# Side-chain changes in a minibinder against a Bacteroidota four-helix bundle protein

Target sequence: MNTYKNLEIYQLAFSLSIKIYRLNISLPQYIFLKQGNWLRWSSIKIKDLIIEGCSKDNDEKDLIRFLTIADSLCNEIILQLKKINTNNYGKKSVHDLIISYRNLKKKIENTIEKIEKRKDEPVIPFFNPTLKGWATQGWKTQAAT

Starting binder sequence: SLKKVKKDFAEILRSFEEFMEKLDELIENGADEDDAFKAADDFNKRFDKMFDKLLKDLRKVKK

Folding the sequences together gives this model.
Amino acid sequence: MNTYKNLEIYQLAFSLSIKIYRLNISLPQYIFLKQGNWLRWSSIKIKDLIIEGCSKDNDEKDLIRFLTIADSLCNEIILQLKKINTNNYGKKSVHDLIISYRNLKKKIENTIEKIEKRKDEPVIPFFNPTLKGWATQGWKTQAAT
Amino acid sequence: SLKKVKKDFAEILRSFEEFMEKLDELIENGADEDDAFKAADDFNKRFDKMFDKLLKDLRKVKK
Repeated sequence: MNTYKNLEIYQLAFSLSIKIYRLNISLPQYIFLKQGNWLRWSSIKIKDLIIEGCSKDNDEKDLIRFLTIADSLCNEIILQLKKINTNNYGKKSVHDLIISYRNLKKKIENTIEKIEKRKDEPVIPFFNPTLKGWATQGWKTQAAT
Repeated sequence: SLKKVKKDFAEILRSFEEFMEKLDELIENGADEDDAFKAADDFNKRFDKMFDKLLKDLRKVKK
């Protein structure tokens, strides 16, 4: 219920959305309108997913589903930041954001793992293929194209 | 169902690719700054609608 005590995850997602906006101000207008637009939109939706997942009407299984989508959006942000970094080689703020989103992603995944361990201790990815498949395999492939 | 949720998310990602292509076309065709900002705004409204559908379908998943 009060997985909103994952306040750290929400606060980090919110803080990163502000840093995305600040990065965007420094981008060429063409990038600001293209990749930047997606970055601004998706970074806000990550925190929205965390809040919706923490709704009092949701159980822990519901929360996992929302967090899985948030994790997938983190992947998409990292991919787009890497593309921007290729064109802006050596820029520290883009590197720092990639690292920060990897950290947020790890915190989300740790939260999911803690919930799954309490329920029934399956370490076998096959027992949780939907979770891993959602976040990494199918969604990622579609995004790359 | 989870199948619907996966489809909803995939459609958002595909729509993002459409957006990127549309912006490229506008710029190649000499669209001015106002046209480019309007196109981005229109796509963000589409993204918001698609996200609302994703949230609706997420809320409907029973377990």

The binder, a two-helix protein of 63 residues, lay along a mostly helical face of the target. The site ran from Gln29, Leu33 and Lys34, past the aromatic pair Trp38 and Trp41, to a hydrophobic patch formed by Leu49, Phe66, Ile69 and Leu73. All structures were modelled, so every effect on binding is a prediction rather than a measurement.

Each mutant was built from, and compared with, the working design, meaning the best design up to that point. Changed residues belong to the binder, and their contact partners to the target.

## p.Phe37Ser/p.Asp48Trp

In helix 2, Phe37 rested on Leu33, while Asp48 hydrogen-bonded to Trp41 and formed a salt bridge with Lys45. Computed binding fell steeply, and the starting design was kept. No reliable pose emerged. Lost hydrophobic cover at 37, a bulky ring in the polar site at 48, or both may have been responsible.

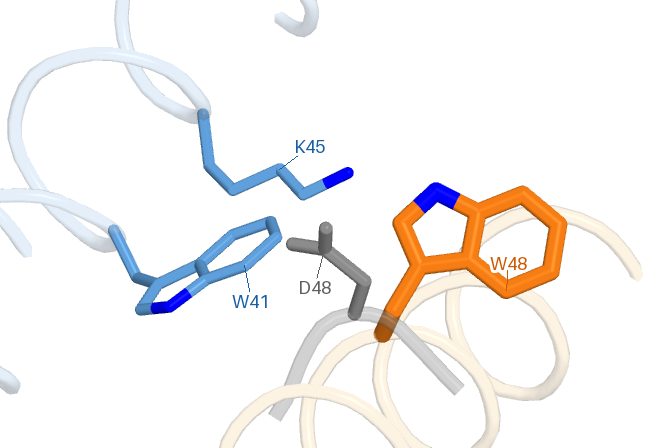
The p.Asp48Trp change beside target Trp41 and Lys45, with the old side chain gray, the new one orange and target residues blue. Here and below, any dashes link polar atoms that lie close in one sampled model; a bond that most other predictions lack is treated as absent in the text.

## p.Asp24Trp/p.Phe51Ile

Asp24, in helix 1, paired with Lys34, and Phe51, in helix 2, lay against Trp41, Lys45, Asp48 and Leu49. The mutant underperformed badly in silico and was discarded. It could not be placed with confidence, plausibly because tryptophan cannot form the salt bridge and isoleucine fills less space than a ring.

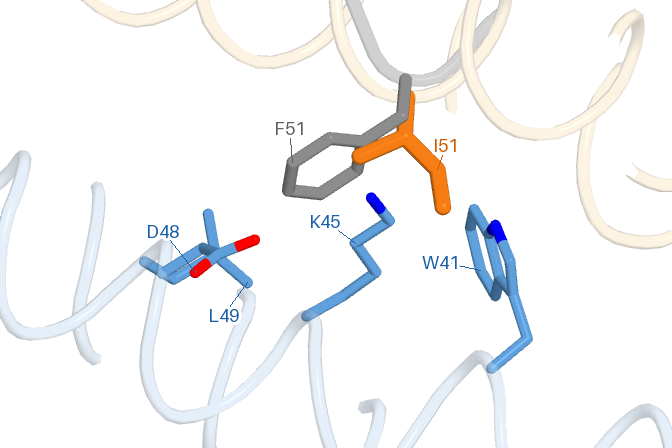
The p.Phe51Ile change with target Trp41, Lys45, Asp48 and Leu49.

## p.Met20Ser/p.Lys63Glu

Met20 of helix 1 touched Lys34 and Gln35, whereas the terminal Lys63 had no lasting partner. These changes were predicted to be damaging and were dropped. Ser20 hydrogen-bonded to Lys34, Glu63 grazed Lys61, and binder Phe37 gained contact with Phe32. The hydrogen bond may have been poor compensation for methionine's packing.

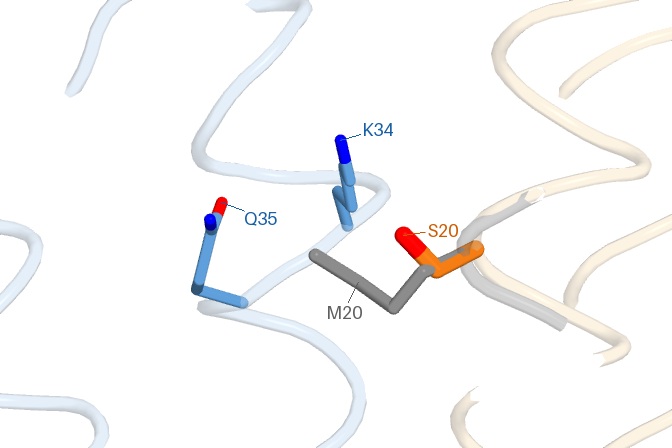
The p.Met20Ser change near target Lys34 and Gln35.

## p.Ala40Met/p.Leu55Ile

In helix 2, Ala40 scarcely reached Leu33 and Asn37, and Leu55 leaned on Phe66. Computed binding went up, and this mutant became the working design. Met40 packed against both Leu33 and Asn37, Ile55 added Glu52 to the Phe66 contact, and binder Phe37 reached Phe32. Methionine probably filled space that alanine had left empty, although neither change was tested alone.

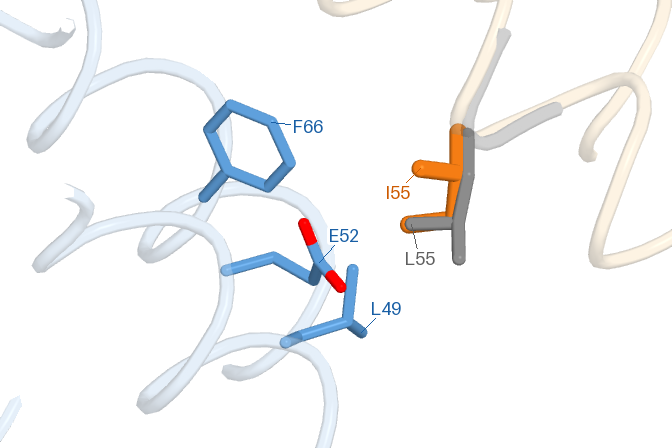
The p.Leu55Ile change among target Leu49, Glu52 and Phe66.

## p.Phe19Leu/p.Leu23Tyr

These helix 1 residues both contacted Leu33 and Lys34, with Phe19 also touching Asn37. The pair was predicted to be severely damaging and was not retained. The binder adopted a different pose, with Tyr23 on Tyr4 and Leu7 and Leu19 lacking a consistent partner. Shrinking one side chain while enlarging its neighbour may have spoiled the fit around Leu33.

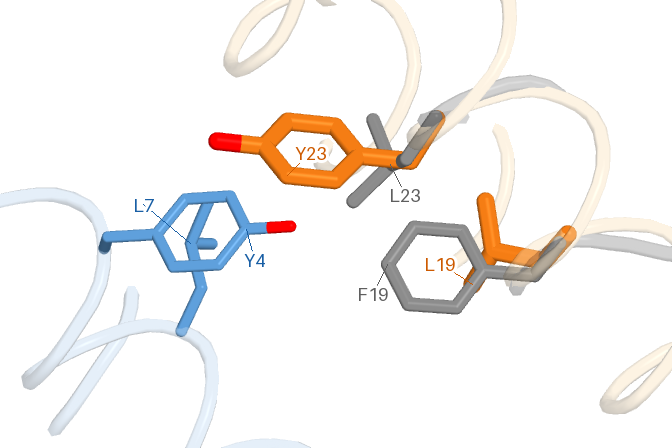
The p.Leu23Tyr and p.Phe19Leu changes, shown with target Tyr4 and Leu7.

## p.Lys6Val/p.Phe37Val

Lys6, in helix 1, only brushed Trp134, while Phe37 covered Phe32 and Leu33. Computed binding dropped sharply, so the working design stood. The pose shifted: Val37 met Phe14 and Lys47, Val6 had no stable contact, and binder Glu33 and Met40 lost Gln29 and Leu33, respectively. As with serine earlier, a short side chain at 37 may have left the hydrophobic patch uncovered.

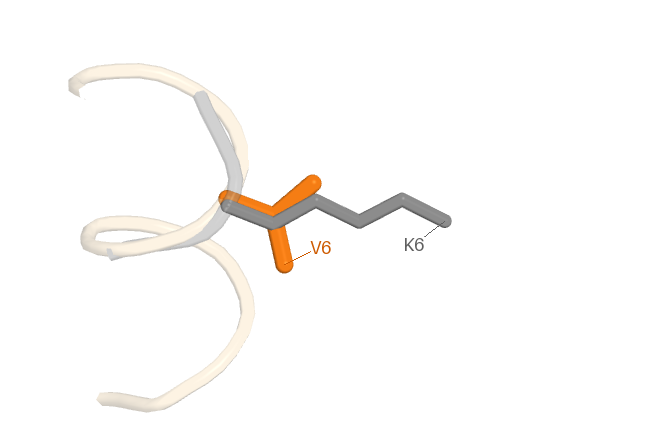
The p.Lys6Val change, with no target residue close enough to be drawn.

## p.Phe19Tyr/p.Glu33Arg

Phe19 sat against Leu33, Lys34 and Asn37, and Glu33 of helix 2 touched and hydrogen-bonded to Gln29. The mutant outperformed the working design in silico and replaced it. Tyr19 packed on Leu33 and Asn37 and hydrogen-bonded to the Leu33 backbone, while Arg33 kept only the packing with Gln29. Binder Asp24 and Ile27 engaged Tyr30, although Ile12 lost Trp38 and Met20 lost Gln35. The gain may have come from these small rearrangements together.

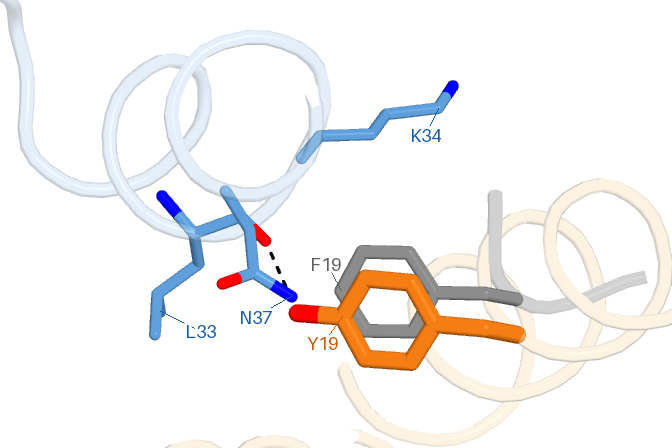
The p.Phe19Tyr change beside target Leu33, Lys34 and Asn37.

## p.Glu17Arg/p.Leu23Ile

In helix 1, Glu17 skimmed Leu131 and Lys132, and Leu23 contacted Leu33 and Lys34. The changes were predicted to be tolerated, without displacing the working design. Arg17 reached Trp139 and binder Leu13 met Trp134, while Ile23 retained only Lys34. Added contact with this target loop apparently brought no net benefit.

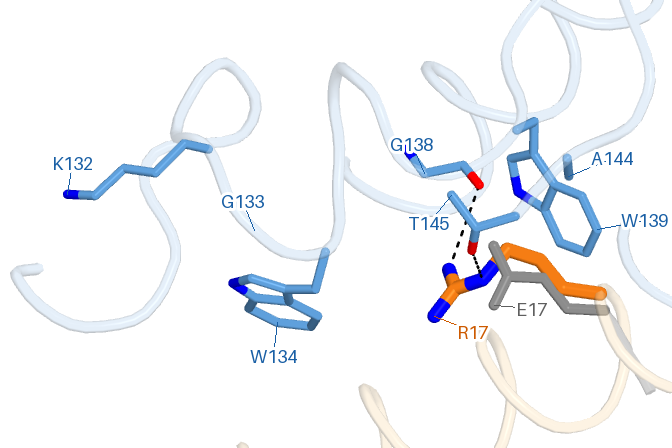
The p.Glu17Arg change near target Lys132, Trp134 and Trp139.

## p.Tyr19Glu/p.Asp24Gln

Tyr19 bonded to the Leu33 backbone and touched Leu33 and Asn37; Asp24 bonded to Tyr30 and paired with Lys34. This mutant underperformed by a wide margin in silico and was set aside. No dependable pose was found. Placing a charge against Leu33 while removing the one that complemented Lys34 probably disrupted this end of the interface.

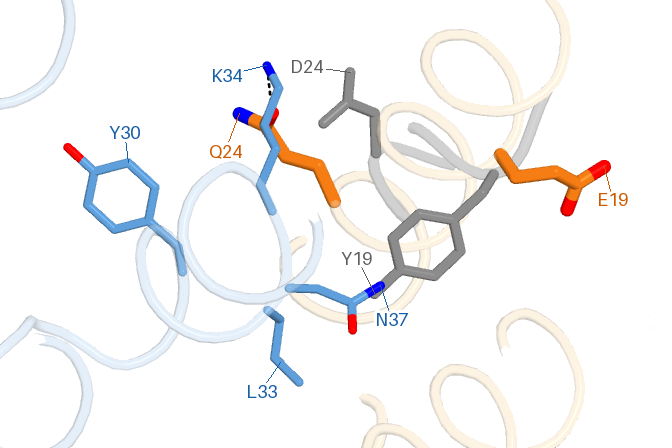
The p.Asp24Gln and p.Tyr19Glu changes with target Tyr30, Leu33, Lys34 and Asn37.

## p.Phe16Asn/p.Phe47Ala

Phe16, in helix 1, lay on Asn37 and Trp38, and Phe47, in helix 2, lay on Trp41. The combination was predicted to be advantageous and became the working design. Asn16 still touched Trp38 and Ala47 still touched Trp41; binder Ile12 regained Trp38, while Tyr19 lost Asn37. Smaller residues may have let the helices settle around the tryptophans, but the contacts do not clearly explain the gain.

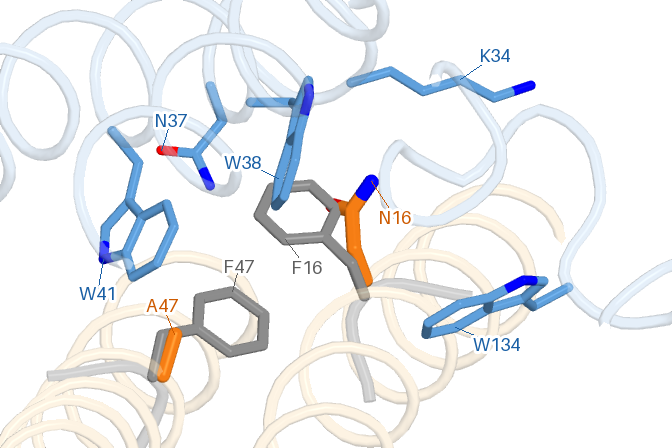
The p.Phe16Asn and p.Phe47Ala changes around target Asn37, Trp38 and Trp41.

## p.Leu13Ile/p.Tyr19Phe

Leu13 of helix 1 contacted Trp38 and Glu76, while Tyr19 touched Leu33 and bonded to its backbone. Computed binding was essentially unchanged, and the working design remained. Ile13 kept both partners, and Phe19 kept the packing without the hydrogen bond. This suggested that the ring at 19 mattered more than its hydroxyl.

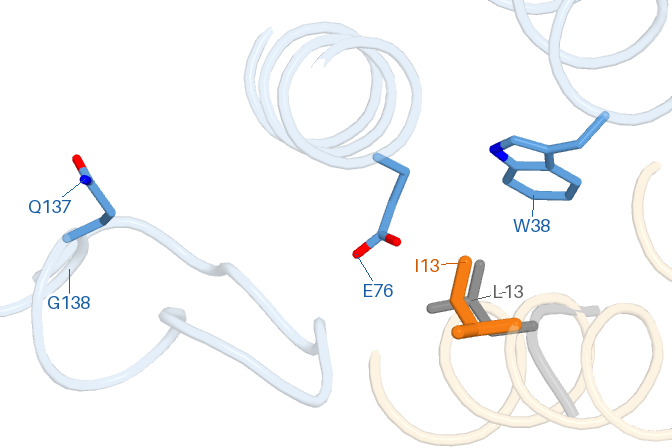
The p.Leu13Ile change beside target Trp38 and Glu76.

## p.Phe51Trp/p.Ile55Leu

Phe51 rested against Trp41, Lys45, Asp48 and Leu49, and Ile55 against Glu52 and Phe66. The mutant matched the working design in silico and was not adopted. Trp51 exchanged Asp48 for Leu73, while Leu55 only brushed Leu49, Glu52 and Phe66. Position 51 seemed to accept a larger ring, though opposing effects could have cancelled.

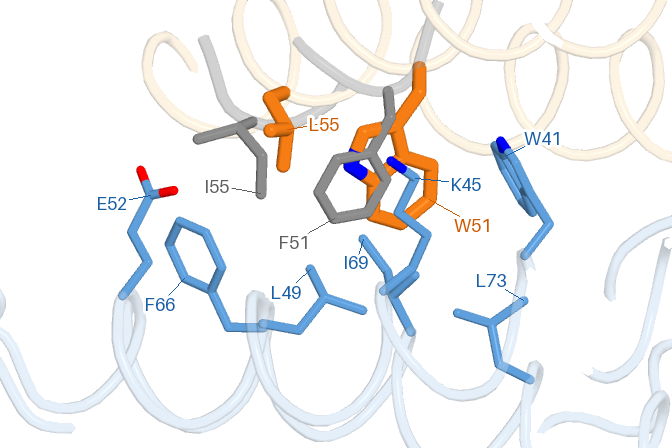
The p.Phe51Trp and p.Ile55Leu changes among target Trp41, Leu49, Phe66 and Leu73.

## p.Phe37Leu/p.Asp48Asn

Phe37 now covered Gln29, Phe32 and Leu33, and Asp48 still engaged Trp41 and Lys45. Both changes together were predicted to be tolerated, but were not carried forward. Leu37 just reached Leu33, and Asn48 hydrogen-bonded to Trp41 and Lys45. A compact polar group therefore appeared sufficient at 48, even without a charge.

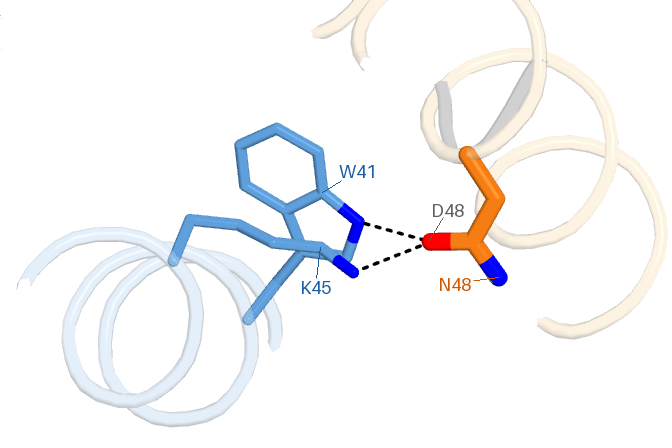
The p.Asp48Asn change beside target Trp41 and Lys45.

## p.Arg33Lys/p.Phe37Leu

Arg33 lay along Gln29, next to the contacts of Phe37 with Gln29, Phe32 and Leu33. Computed binding held steady, as did the working design. Lys33 and Leu37 made only glancing contact with Gln29 and Leu33, respectively, and binder Val5 gained Ile69. Leucine may have supplied enough hydrophobic bulk at 37 where serine and valine had not.

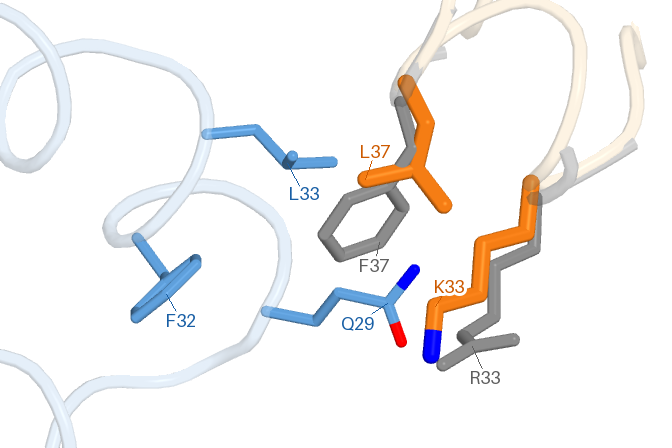
The p.Phe37Leu and p.Arg33Lys changes near target Gln29, Phe32 and Leu33.

## p.Asn16Arg/p.Ala47Trp

Asn16 touched Trp38, and Ala47 touched Trp41. The mutant performed comparably in silico and was not kept. Arg16 added a salt bridge with Glu76, and Trp47 spanned both tryptophans. Binder Val5 and Tyr19 gained contacts, but Phe37 lost Gln29 and Met40 lost Leu33. Gains and losses perhaps balanced, and small size was evidently not a requirement at 16 and 47.

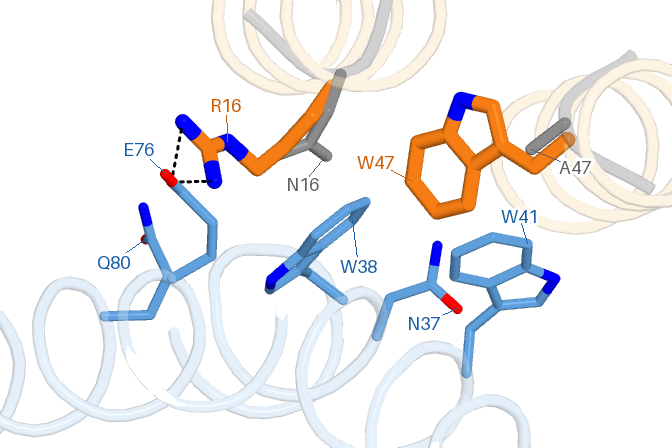
The p.Asn16Arg and p.Ala47Trp changes with target Trp38, Trp41 and Glu76.

## p.Lys6Tyr/p.Ile27Trp

In helix 1, Lys6 now lay against Trp134 and Trp139, and Ile27 against Tyr30. The predicted effect was neutral, leaving the working design in place. Tyr6 and binder Val5 contacted Ile69, Trp27 stayed on Tyr30, and binder Phe37 lost Gln29 and Phe32. These peripheral positions seemed to accommodate rings without profiting from them.

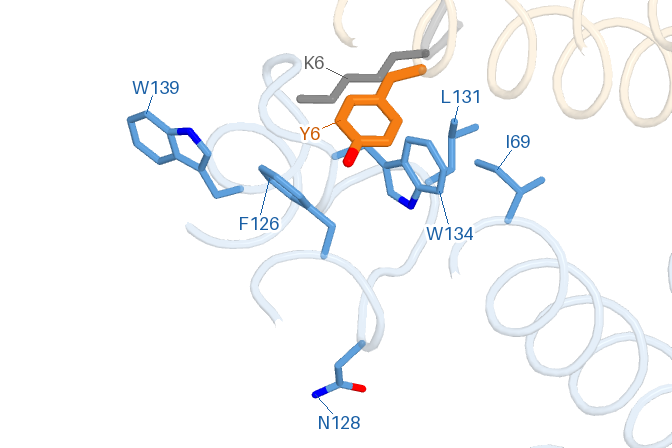
The p.Lys6Tyr change near target Ile69, Trp134 and Trp139.

## p.Arg33Tyr/p.Phe43Tyr

In helix 2, Arg33 contacted Gln29, and Phe43 hardly touched Asn37. The changes were predicted to be tolerated and were not taken up. Tyr33 reached both Gln29 and Leu33, while Tyr43 remained marginal. A positive charge at 33 thus appeared dispensable.

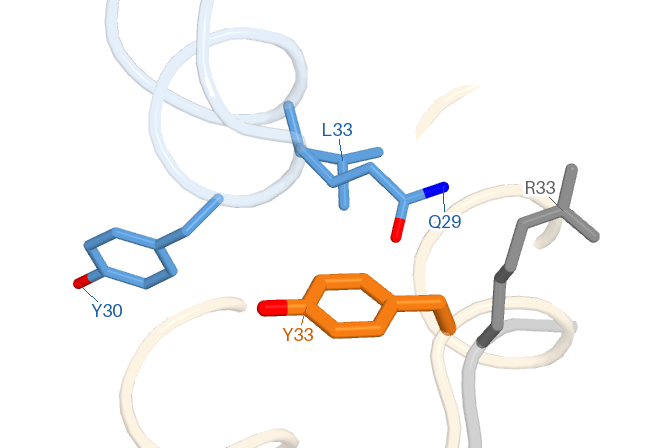
The p.Arg33Tyr change beside target Gln29, Tyr30 and Leu33.

## p.Leu2Ile/p.Leu58Ile

Leu2, early in helix 1, grazed Arg65, and Leu58, late in helix 2, packed against Arg65, Phe66 and Ile69. Computed binding stayed about level, so the working design was retained. Ile2 had no persistent contact, Ile58 kept the same partners, and binder Arg59 gained Phe66. The patch apparently accepted either isomer at 58.

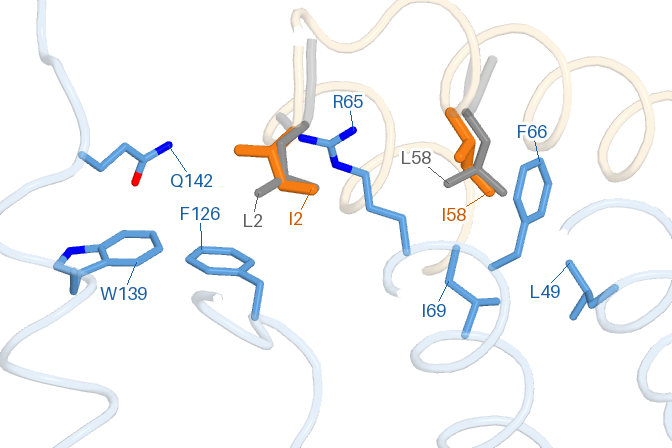
The p.Leu58Ile and p.Leu2Ile changes near target Arg65, Phe66 and Ile69.

## The final design

The best design carried p.Phe16Asn/p.Phe19Tyr/p.Glu33Arg/p.Ala40Met/p.Phe47Ala/p.Leu55Ile. It far outperformed the starting binder in silico, and its interface was modelled with confidence.

Final binder sequence: SLKKVKKDFAEILRSNEEYMEKLDELIENGADRDDAFKAMDDFNKRADKMFDKLIKDLRKVKK

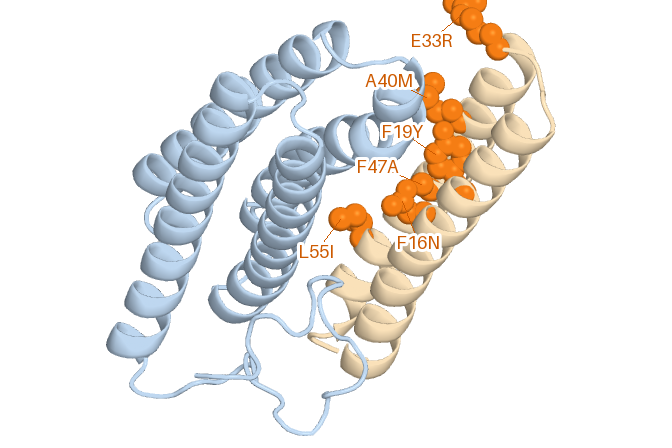
The whole final complex, with the target pale blue, the binder pale orange and side chains that differ from the start as orange spheres.

## What the target wants from a binder

The predictions favored hydrophobic cover around target Leu33: an aromatic ring at binder position 19, leucine or isoleucine at 23, phenylalanine or leucine at 37, and methionine at 40. Beside target Lys34, they favored keeping Met20 and Asp24.

Around target Trp38 and Trp41, the favored binder had aliphatic residues at 12 and 13, aspartate or asparagine at 48, and a large ring at 51. Asparagine at 16 with alanine at 47 did better than two phenylalanines, though arginine with tryptophan did about as well. Binder Phe9, never varied, covered Ile69 and Leu73, while leucine or isoleucine at 55 and 58 suited the Phe66 patch.

The predictions disfavored mutants with leucine or glutamate at 19, serine at 20, tyrosine at 23, tryptophan or glutamine at 24, serine or valine at 37, tryptophan at 48, or isoleucine at 51. Because changes came in pairs, each of these assignments remains an inference.